User: The site on this target, a putative restriction endonuclease domain-containing protein from Candidatus Venteria ishoeyi, combines a strand's backbone groups, nonpolar side chains and charges. How does a 94-residue minibinder satisfy all three?

Target: MSTQKKLLYTPAMYLELERKASERSEFVGGELFAMAGASRRHNTLTSNLVIELGVRLKNSDCQVYSSDMRVKFSEQGNFVYPDVVLACEPQQFDDKNLDNLCNPMLIIEVLSPSTESYDRGYKFSMYQRLPSVQHYILVSQDRLQIEYYQRKTDKQWLLTVLNKADDCLLIESLNINIVLQDIYAKVDLD

Starting binder: GLEILVIIVPLSEALDSPDDYVEIRLDPEDPSYVVLAVYLGLEEEPYTEILISRSLAAEAADRLVEIVEAQAELGRPEAAEELRRYLAEVAREQ

A model of the two together, with the target as the first chain:
């Protein structure tokens, strides 16, 4: 997640460097955070989620993006790369490069030991301030468990914890029903 | 007993800043839910509220502790234990 050295950049400087970079960095609070490589479990979960969402969304106005879609928080000038992003029409990008999504609807983060507290805390608080985000989902790679935070009002979120293979991730507004066994297919939990 | 649990969070900035706090209670409109409300300083309305079904509150206790610790930088292990006991009590009372 983090490098040891702090460098303060403007959002414009970050974007100029990031669009040319061979490796990705997130930009939060004027600081760059290099992204670490993902484990086999992380990659498998991310792939399963993209497949299960993508199949169900073929005929909808919503689109699934993988971890290369950069999300912009225009109020804070922050830029992150969530593991899975869903955006629905009309999709809003900050310029004609179409590489900074401004209105994600659903965010999924696959938890790792180094990011778990950050994903539950500060990163969630950033997404809470982005009104387009209606669904925030945290997927454990260490055990069969999903935390689903569904926005009810600007400030209220309903938490559902799913931890059985026959539990279902139900996102009724999007007509999504995915059994946890499919999300965890081929994930070697022990 | 404890209808509302309040957990005071350490100051995040200057010494003169009011403490943040977390309030845990049953939802007065639907007591089948537990509400975890985060307040920043002297604000009268919560910054955020997390709702979870009362029947699952004890099972979700570790997750609620982690949210409190991450959102409020709690840093007090006795507060986490108080929250776990409260959630277990609420789950038993149905």
């Amino acid at each position: 997640m983090s490098t040891q050295k702090k460098l303060l950049y403007t959002p414009a400087m970050y974007l100029e460097l990031e669009r040319k970079a061979s490796e990705r960095s997130e930009f939060v609070g004027g600081e760059l955070f290099a992204m670490a490589g993902a484990s086999r479990r992380h990659n498998t979960l991310t792939s399963n989620l993209v497949i299960e969402l993508g199949v169900r969304l073929k005929n909808s106005d919503c689109q699934v993006y993988s971890s290369d879609m950069r999300v912009k928080f225009s109020e804070q000038g922050n830029f992150v790369y969530p593991d899975v992003v869903l955006a629905c029409e009309p999709q809003q990008f900050d310029d004609k490069n179409l590489d900074n999504l401004c209105n994600p609807m659903l965010i999924i983060e696959v938890l790792s030991p180094s990011t778990e507290s950050y994903d539950r805390g500060y990163k969630f608080s950033m997404y809470q301030r982005l009104p387009s985000v209606q669904h925030y989902i945290l997927v454990s790679q260490d055990r069969l468990q999903i935390e689903y935070y569904q926005r009810k009002t600007d400030k209220q979120w309903l938490l559902t914890v799913l931890n059985k293979a026959d539990d279902c991730l139900l996102i009724e507004s999007l007509n999504i029903n995915i059994v946890l066994q499919d999300i965890y297919a081929k994930v070697d939990l022990d | 007993g404890l209808e509302i649990l309040v957990i005071i969070v350490p100051l995040s900035e200057a010494l003169d800043s009011p403490d943040d706090y977390v309030e845990i209670r049953l939802d007065p409109e639907d007591p089948s839910y537990v509400v975890l409300a985060v307040y920043l300083g002297l604000e009268e309305e919560p910054y955020t509220e997390i709702l979870i079904s009362r029947s699952l509150a004890a099972e979700a206790a570790d997750r609620l502790v982690e949210i409190v610790e991450a959102q409020a930088e709690l840093g007090r292990p006795e507060a986490a234990e108080e929250l776990r006991r409260y959630l277990a009590e609420v789950a038993r009372e149905q």

Model: The starting design lays its fourth strand along the target's Lys155 to Leu159, while its first helix reaches Arg120, Glu147 and Tyr149. Residues numbered above 100 are the target's, and the rest are the binder's. Every structure and binding effect here is a computed estimate, not a measurement. Each step modifies the incumbent, the best design so far.

User: How does L51Y stack up against the incumbent in predicted binding?

Model: Roughly level, so Leu51 stays. This strand residue makes backbone hydrogen bonds with Trp157 and Leu159 and rests against Gln156 and Leu158. Tyrosine preserves all of that and adds a hydrogen bond to Gln156, while Tyr47 stops packing against Ser125. The position appears to have room for a ring without profiting from it.

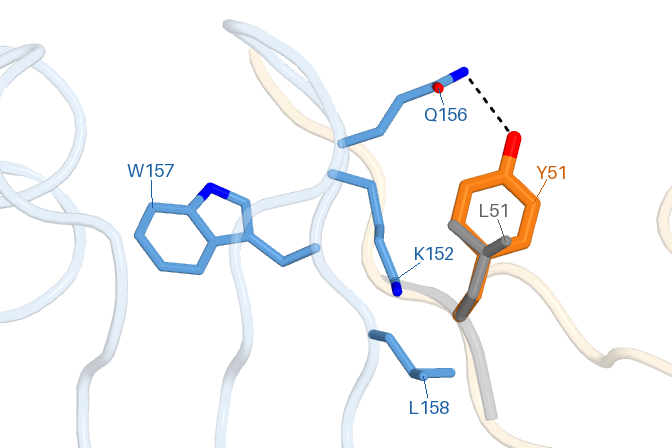
L51Y near the target's Gln156, Trp157 and Leu158, with the old side chain gray, the new one orange and target residues blue. Each close-up shows one of several predicted models, with close polar atoms joined by dashes; some don't hold up in repeat predictions, and the text doesn't count them.

User: Would you keep Q71L or drop it?

Model: Predicted binding doesn't shift, so the incumbent stands. Gln71, on the helix, hydrogen-bonds to the backbone of Arg120. Leucine cannot, and only grazes Gly121. Tyr47 also loses its bond to the Ser125 backbone, so neither bond seems essential.

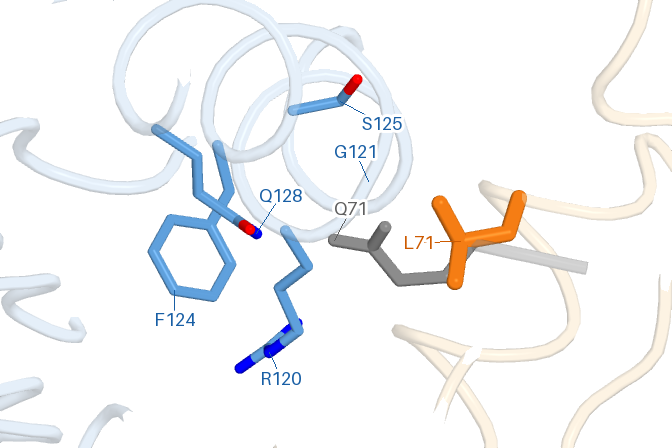
Q71L with the target's Arg120, Gly121, Phe124, Ser125 and Gln128.

User: Is P46V good or bad for binding?

Model: Neither, in the prediction, and it is set aside. Pro46, in the loop before the strand, just brushes Lys155. Valine packs against that lysine and forms a backbone hydrogen bond to it. However, Tyr47 lets go of Ser125 and Ile50 of Tyr149, which may cancel the gain.

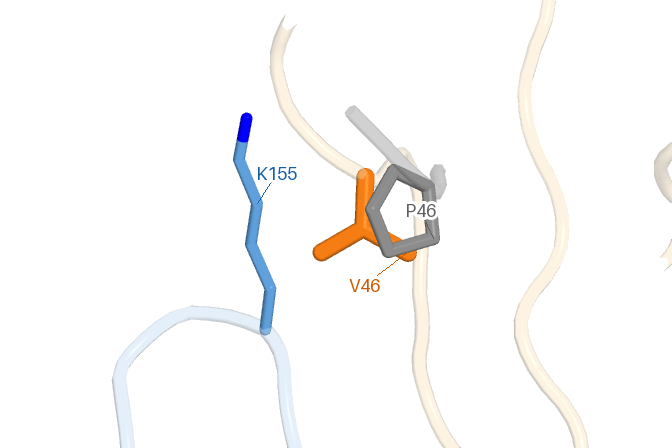
P46V beside the target's Lys155.

User: Any binding penalty from I50K?

Model: Yes, a large predicted penalty, so Ile50 stays. It sits mid-strand against Phe124, Tyr149, Trp157 and Leu159, a largely nonpolar cluster. With lysine, no reliable bound arrangement emerges. A likely reason is that a charged amine is costly to pull out of water into such surroundings.

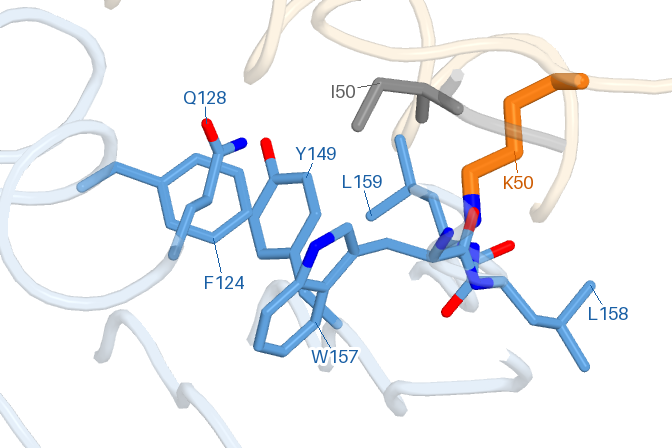
I50K laid onto the incumbent's pose, near the target's Phe124, Tyr149, Trp157 and Leu159.

User: Up, down or flat: how does L51F+A60V+A70S affect binding?

Model: Sharply down in the prediction, and the set is discarded. In the incumbent, Leu51 lies against Gln156 and Leu158, while on the helix Ala60 grazes Val161 and Ala70 touches Arg120. The variant cannot be placed with confidence, and no single substitution can be blamed. Since tyrosine is tolerated at 51, ring size alone is a poor explanation.

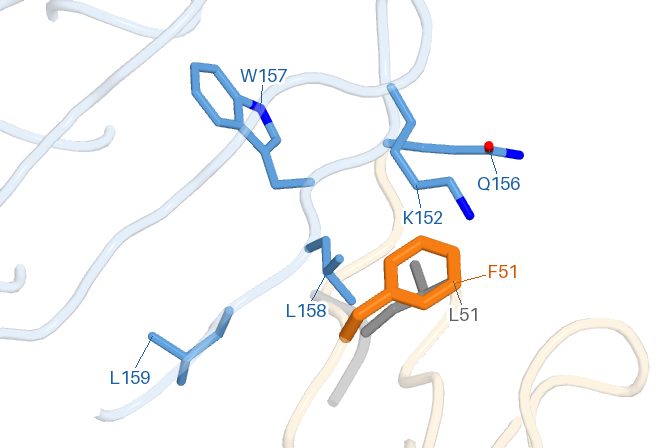
L51F with the target's Gln156, Trp157, Leu158 and Leu159.

User: Weaker or stronger: the binder with I50N+E59N+A60E?

Model: Predicted to be much weaker, so none is carried forward. Ile50 meets the nonpolar cluster, whereas the helix residues Glu59 and Ala60 only skim Asn163 and Val161. The variant's placement is uncertain. Putting a polar amide at 50 is a plausible cause, given the lysine result, but the other substitutions could contribute.

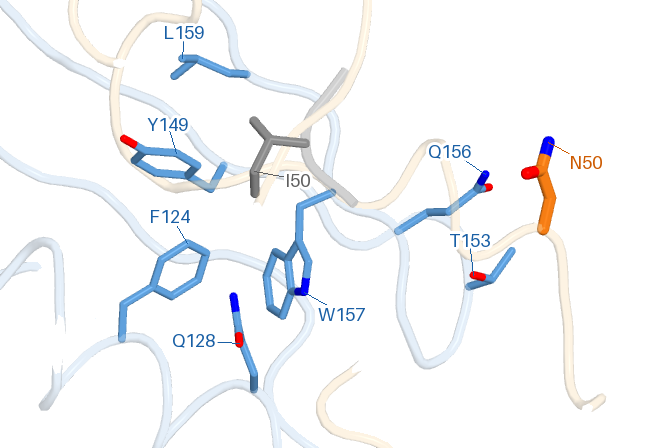
I50N laid onto the incumbent's pose, near the target's Phe124, Tyr149, Trp157 and Leu159.

User: How does L64W compare with the incumbent?

Model: About level in predicted binding, and Leu64 remains. This helix position only grazes Leu159, even as tryptophan, so the extra bulk adds little direct contact. Elsewhere, Ala70 reaches Gly121, but Ile50 slips off Leu159, Tyr47 stops packing on Ser125 and Thr48 loses its hydrogen bond to Gln128.

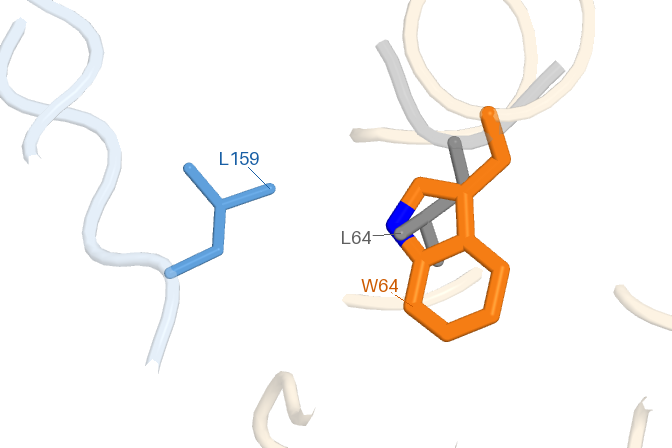
L64W beside the target's Leu159.

User: Keep or drop Q71T?

Model: Either would do, as expected binding is unchanged, and Gln71 stays by default. The shorter threonine gives up the hydrogen bond to the Arg120 backbone and makes no lasting contact with the target. As with leucine, that bond looks dispensable.

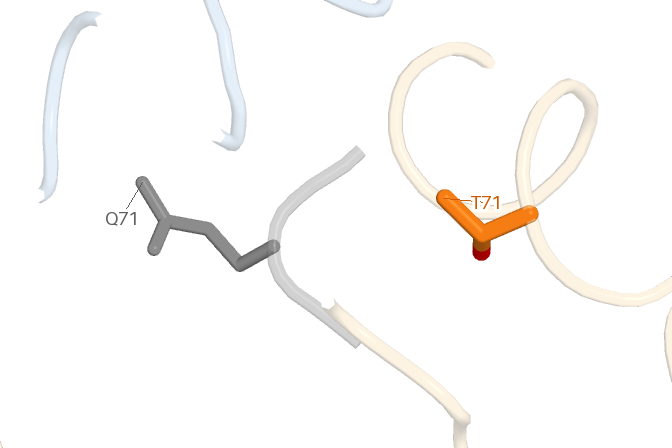
Q71T, with the old binder laid onto the new pose and no target residue near enough to draw.

User: Good or bad for binding: I50P?

Model: Bad, by the prediction, and it is dropped. Isoleucine's contacts with Phe124, Tyr149, Trp157 and Leu159 give way to a complex too uncertain to read. Proline is nonpolar, but it has little reach and its ring constrains the backbone. It probably both underfills the site and distorts the strand.

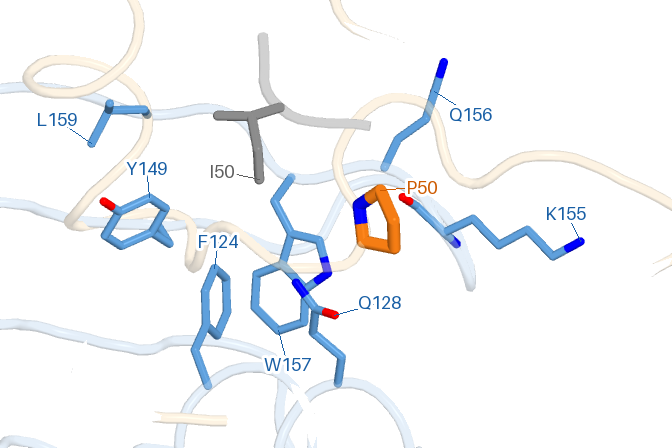
I50P laid onto the incumbent's pose, near the target's Phe124, Tyr149, Trp157 and Leu159.

User: Does P46D carry a binding penalty?

Model: None is predicted, and no bonus either, so Pro46 stays. An acid near Lys155 could form a salt bridge, but Asp46 holds no steady contact with the target. Instead, Glu45 and Tyr47 engage that lysine, while Thr48 loses its bond to the Lys155 backbone and Tyr47 leaves Ser125. This loop seems to trade contacts with little net effect.

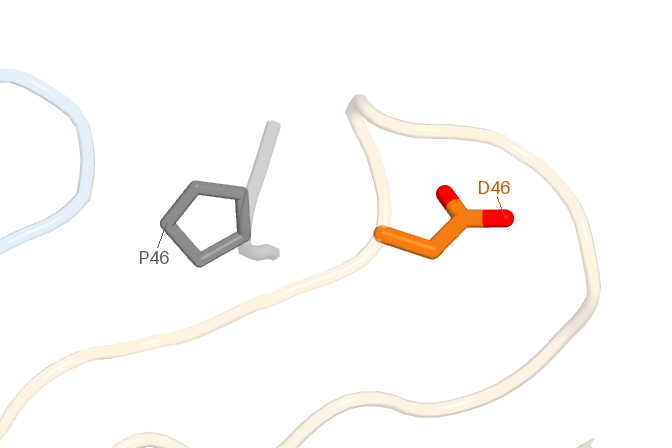
P46D, with the old binder laid onto the new pose and no target residue within drawing range.

User: Does I50M send binding up, down or leave it flat?

Model: Down, in the prediction, so isoleucine is retained. Methionine could in principle suit the cluster around Phe124 and Leu159, yet it yields no trustworthy placement. Being nonpolar is apparently not enough. Isoleucine's compact shape, branched next to the backbone, may support the strand and fit the site better than a flexible chain.

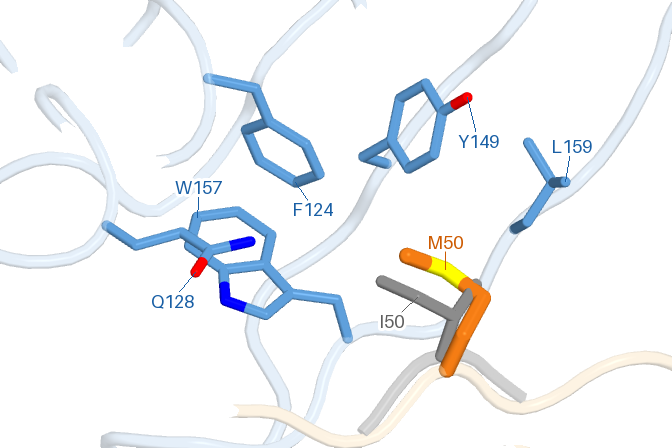
I50M among the target's Phe124, Gln128, Tyr149, Trp157 and Leu159.

User: Is the binder weaker or stronger with L56Q?

Model: Stronger, as modelled, and this variant becomes the incumbent. Leu56, on the helix, has no persistent contact with the target. Glutamine's amide hydrogen-bonds to the backbone of Val161, just beyond the paired stretch of strand. That plausibly extends the interface by satisfying a backbone group that leucine cannot.

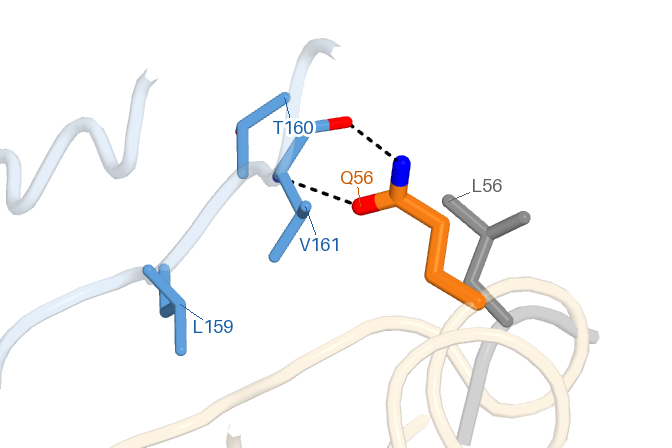
L56Q with the target's Leu159, Thr160 and Val161.

User: How does I50R stack up against the incumbent?

Model: Behind it in predicted binding, so it is not kept. In the Gln56 design, Ile50 rests on Phe124 and Leu159. With arginine, the binder sits differently and residue 50 makes no stable contact with the target. A long, charged side chain seems unable to stand in for isoleucine's close nonpolar fit.

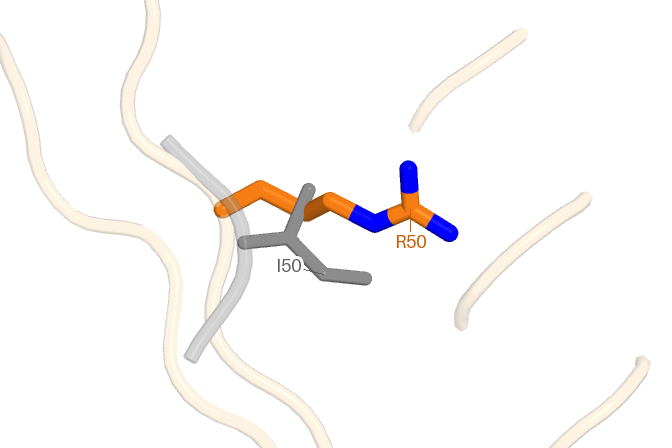
I50R, with the old binder laid onto the new pose and no target residue close enough to show.

User: Would you keep or drop E49P?

Model: Drop it, because predicted binding suffers badly. Glu49 pairs through its backbone with Lys155 and Trp157, and also packs against and hydrogen-bonds to Gln156. The proline variant finds no dependable position on the target. Proline lacks the backbone NH used in strand pairing, which is the likely cause, though the glutamate side chain is lost too.

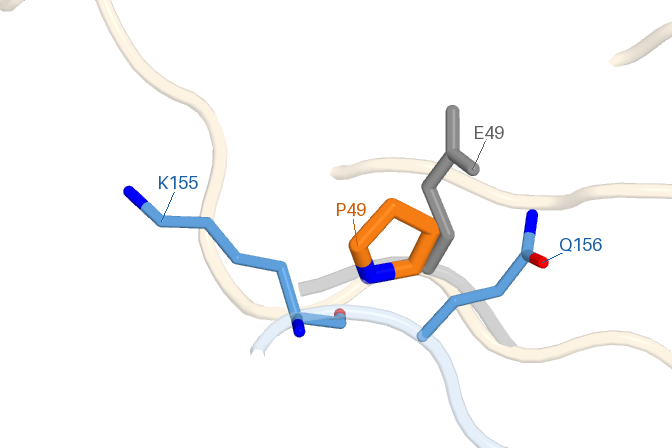
E49P beside the target's Lys155 and Gln156.

User: Is L51N good or bad for binding?

Model: Very bad, according to the prediction, and it is discarded. Leu51 covers Gln156 and Leu158 while pairing with Trp157 and Leu159, and asparagine leaves the whole placement in doubt. It is small, polar and a poor strand former. Leucine and tyrosine both offer Leu158 a nonpolar surface, which may be what is missing.

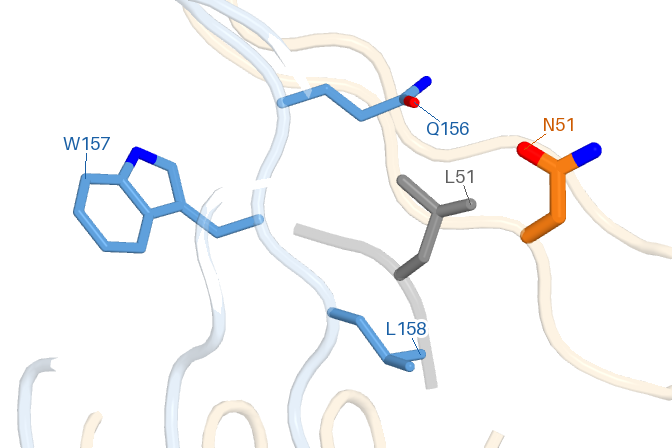
L51N laid onto the incumbent's pose, near the target's Gln156, Trp157 and Leu158.

User: Any penalty to binding from L51V?

Model: None. It brings a large predicted bonus and becomes the incumbent, with Gln56 carried along. Valine has the same partners as leucine, packing against Gln156 and Leu158 and pairing with Trp157 and Leu159. Elsewhere, Thr48 gains packing on Gln128 and Ile67 on Phe124, and Glu66 is no longer near the like-charged Glu116. Against that, Thr48 loses its bond to the Lys155 backbone and Ile50 its contact with Leu159.

These exchanges don't clearly explain so large a gain. Valine combines a nonpolar surface with a strong preference for strands, so it may steady the pairing.

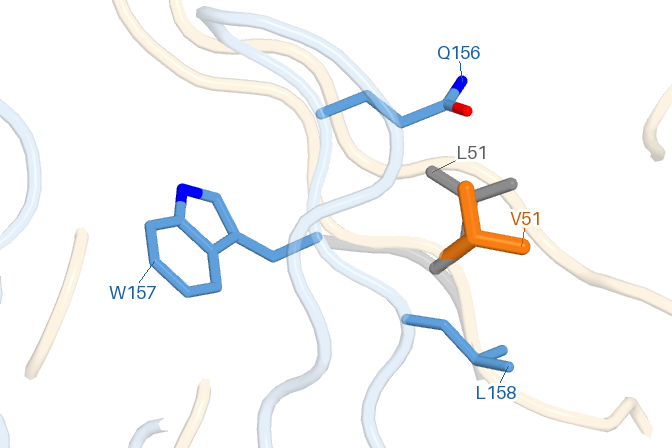
L51V with the target's Gln156, Trp157 and Leu158.

User: Up, down or flat for L5G+R63M+E66D?

Model: Up, in the prediction, and all three join the incumbent. Loop position 5 has no regular target contact before or after. On the helix, Arg63 has a salt bridge with Glu147 and a hydrogen bond to Gln145, but lies close to the like-charged Arg120 and Arg143. Methionine gives up those bonds, sheds the charge and packs against Arg120, Glu147 and Val161. Asp66 preserves glutamate's salt bridge with Arg120 and adds packing and a hydrogen bond to Ser117.

Meanwhile, Ile50 regains Leu159, Ile67 reaches Arg120 and Gln71 bonds to Gln128. Reduced repulsion and a closer helix fit are both plausible, but the credit cannot be divided among the substitutions.

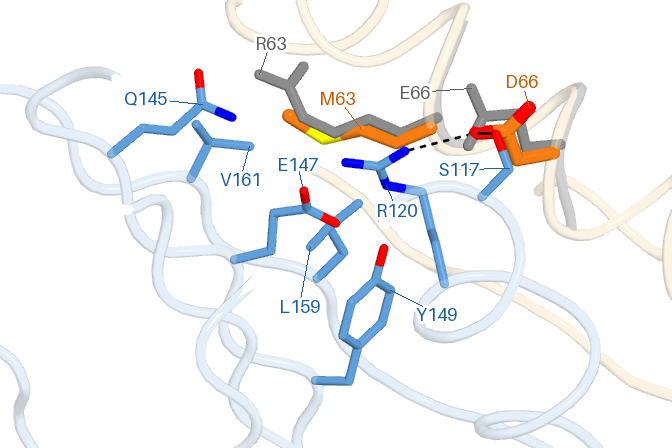
R63M+E66D with the target's Ser117, Arg120, Gln145, Glu147 and Val161.

User: Weaker or stronger with E73G?

Model: Neither, as predicted, so Glu73 stays. This loop position makes no sustained target contact with either residue. Nearby, Gln71 swaps its bond to Gln128 for one to the Gly121 backbone and packs on Ser125, again suggesting that its choice of partner matters little.

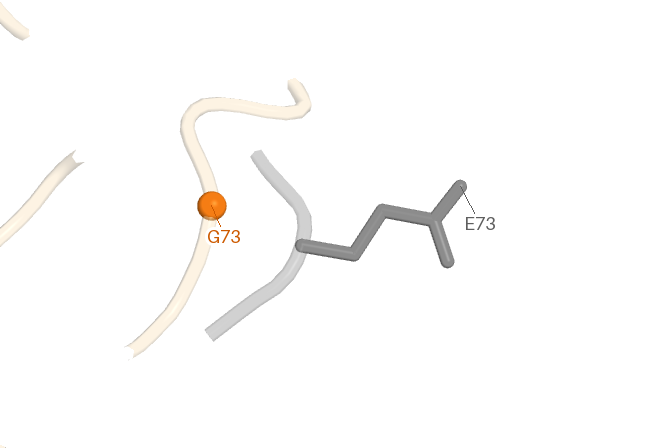
E73G, with no target residue near enough to draw.

User: Which design comes out best overall?

Model: The one carrying L5G+L51V+L56Q+R63M+E66D. Its predicted binding is far better than the starting design's, and its interface is modelled with confidence.

Final binder: GLEIGVIIVPLSEALDSPDDYVEIRLDPEDPSYVVLAVYLGLEEEPYTEIVISRSQAAEAADMLVDIVEAQAELGRPEAAEELRRYLAEVAREQ

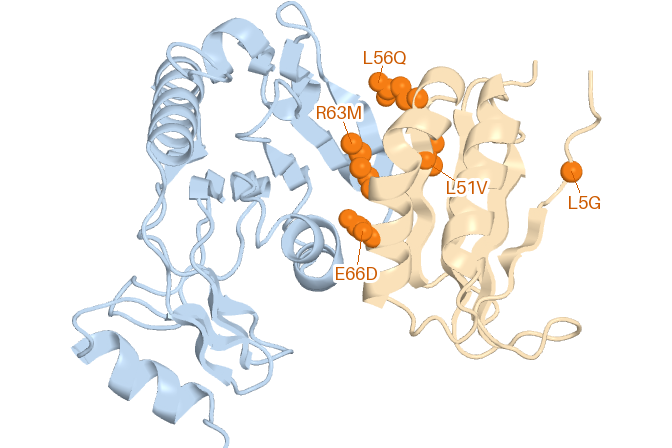
The whole final complex, with the target pale blue, the binder pale orange and side chains that differ from the start as orange spheres.

User: What does this target want from a binder?

Model: The predictions favor a regular strand whose backbone at 49 and 51 pairs with Lys155, Trp157 and Leu159. They favor branched, nonpolar side chains along it: isoleucine at 50 against Phe124 and Leu159, and valine at 51 against Gln156 and Leu158. On the helix, they favor glutamine at 56 to reach the Val161 backbone. The best design also has uncharged Met63 and acidic Asp66 beside Arg120, a combination supported only as a set with Gly5. Ile67 lies against Phe124 and Tyr149, though no step varies it.

The predictions argue against proline at 49 or 50, lysine, arginine or even methionine at 50, and asparagine at 51. The substitutions tried at 46, 64, 71 and 73 make little difference, so the strand and the helix face beside it deserve attention first.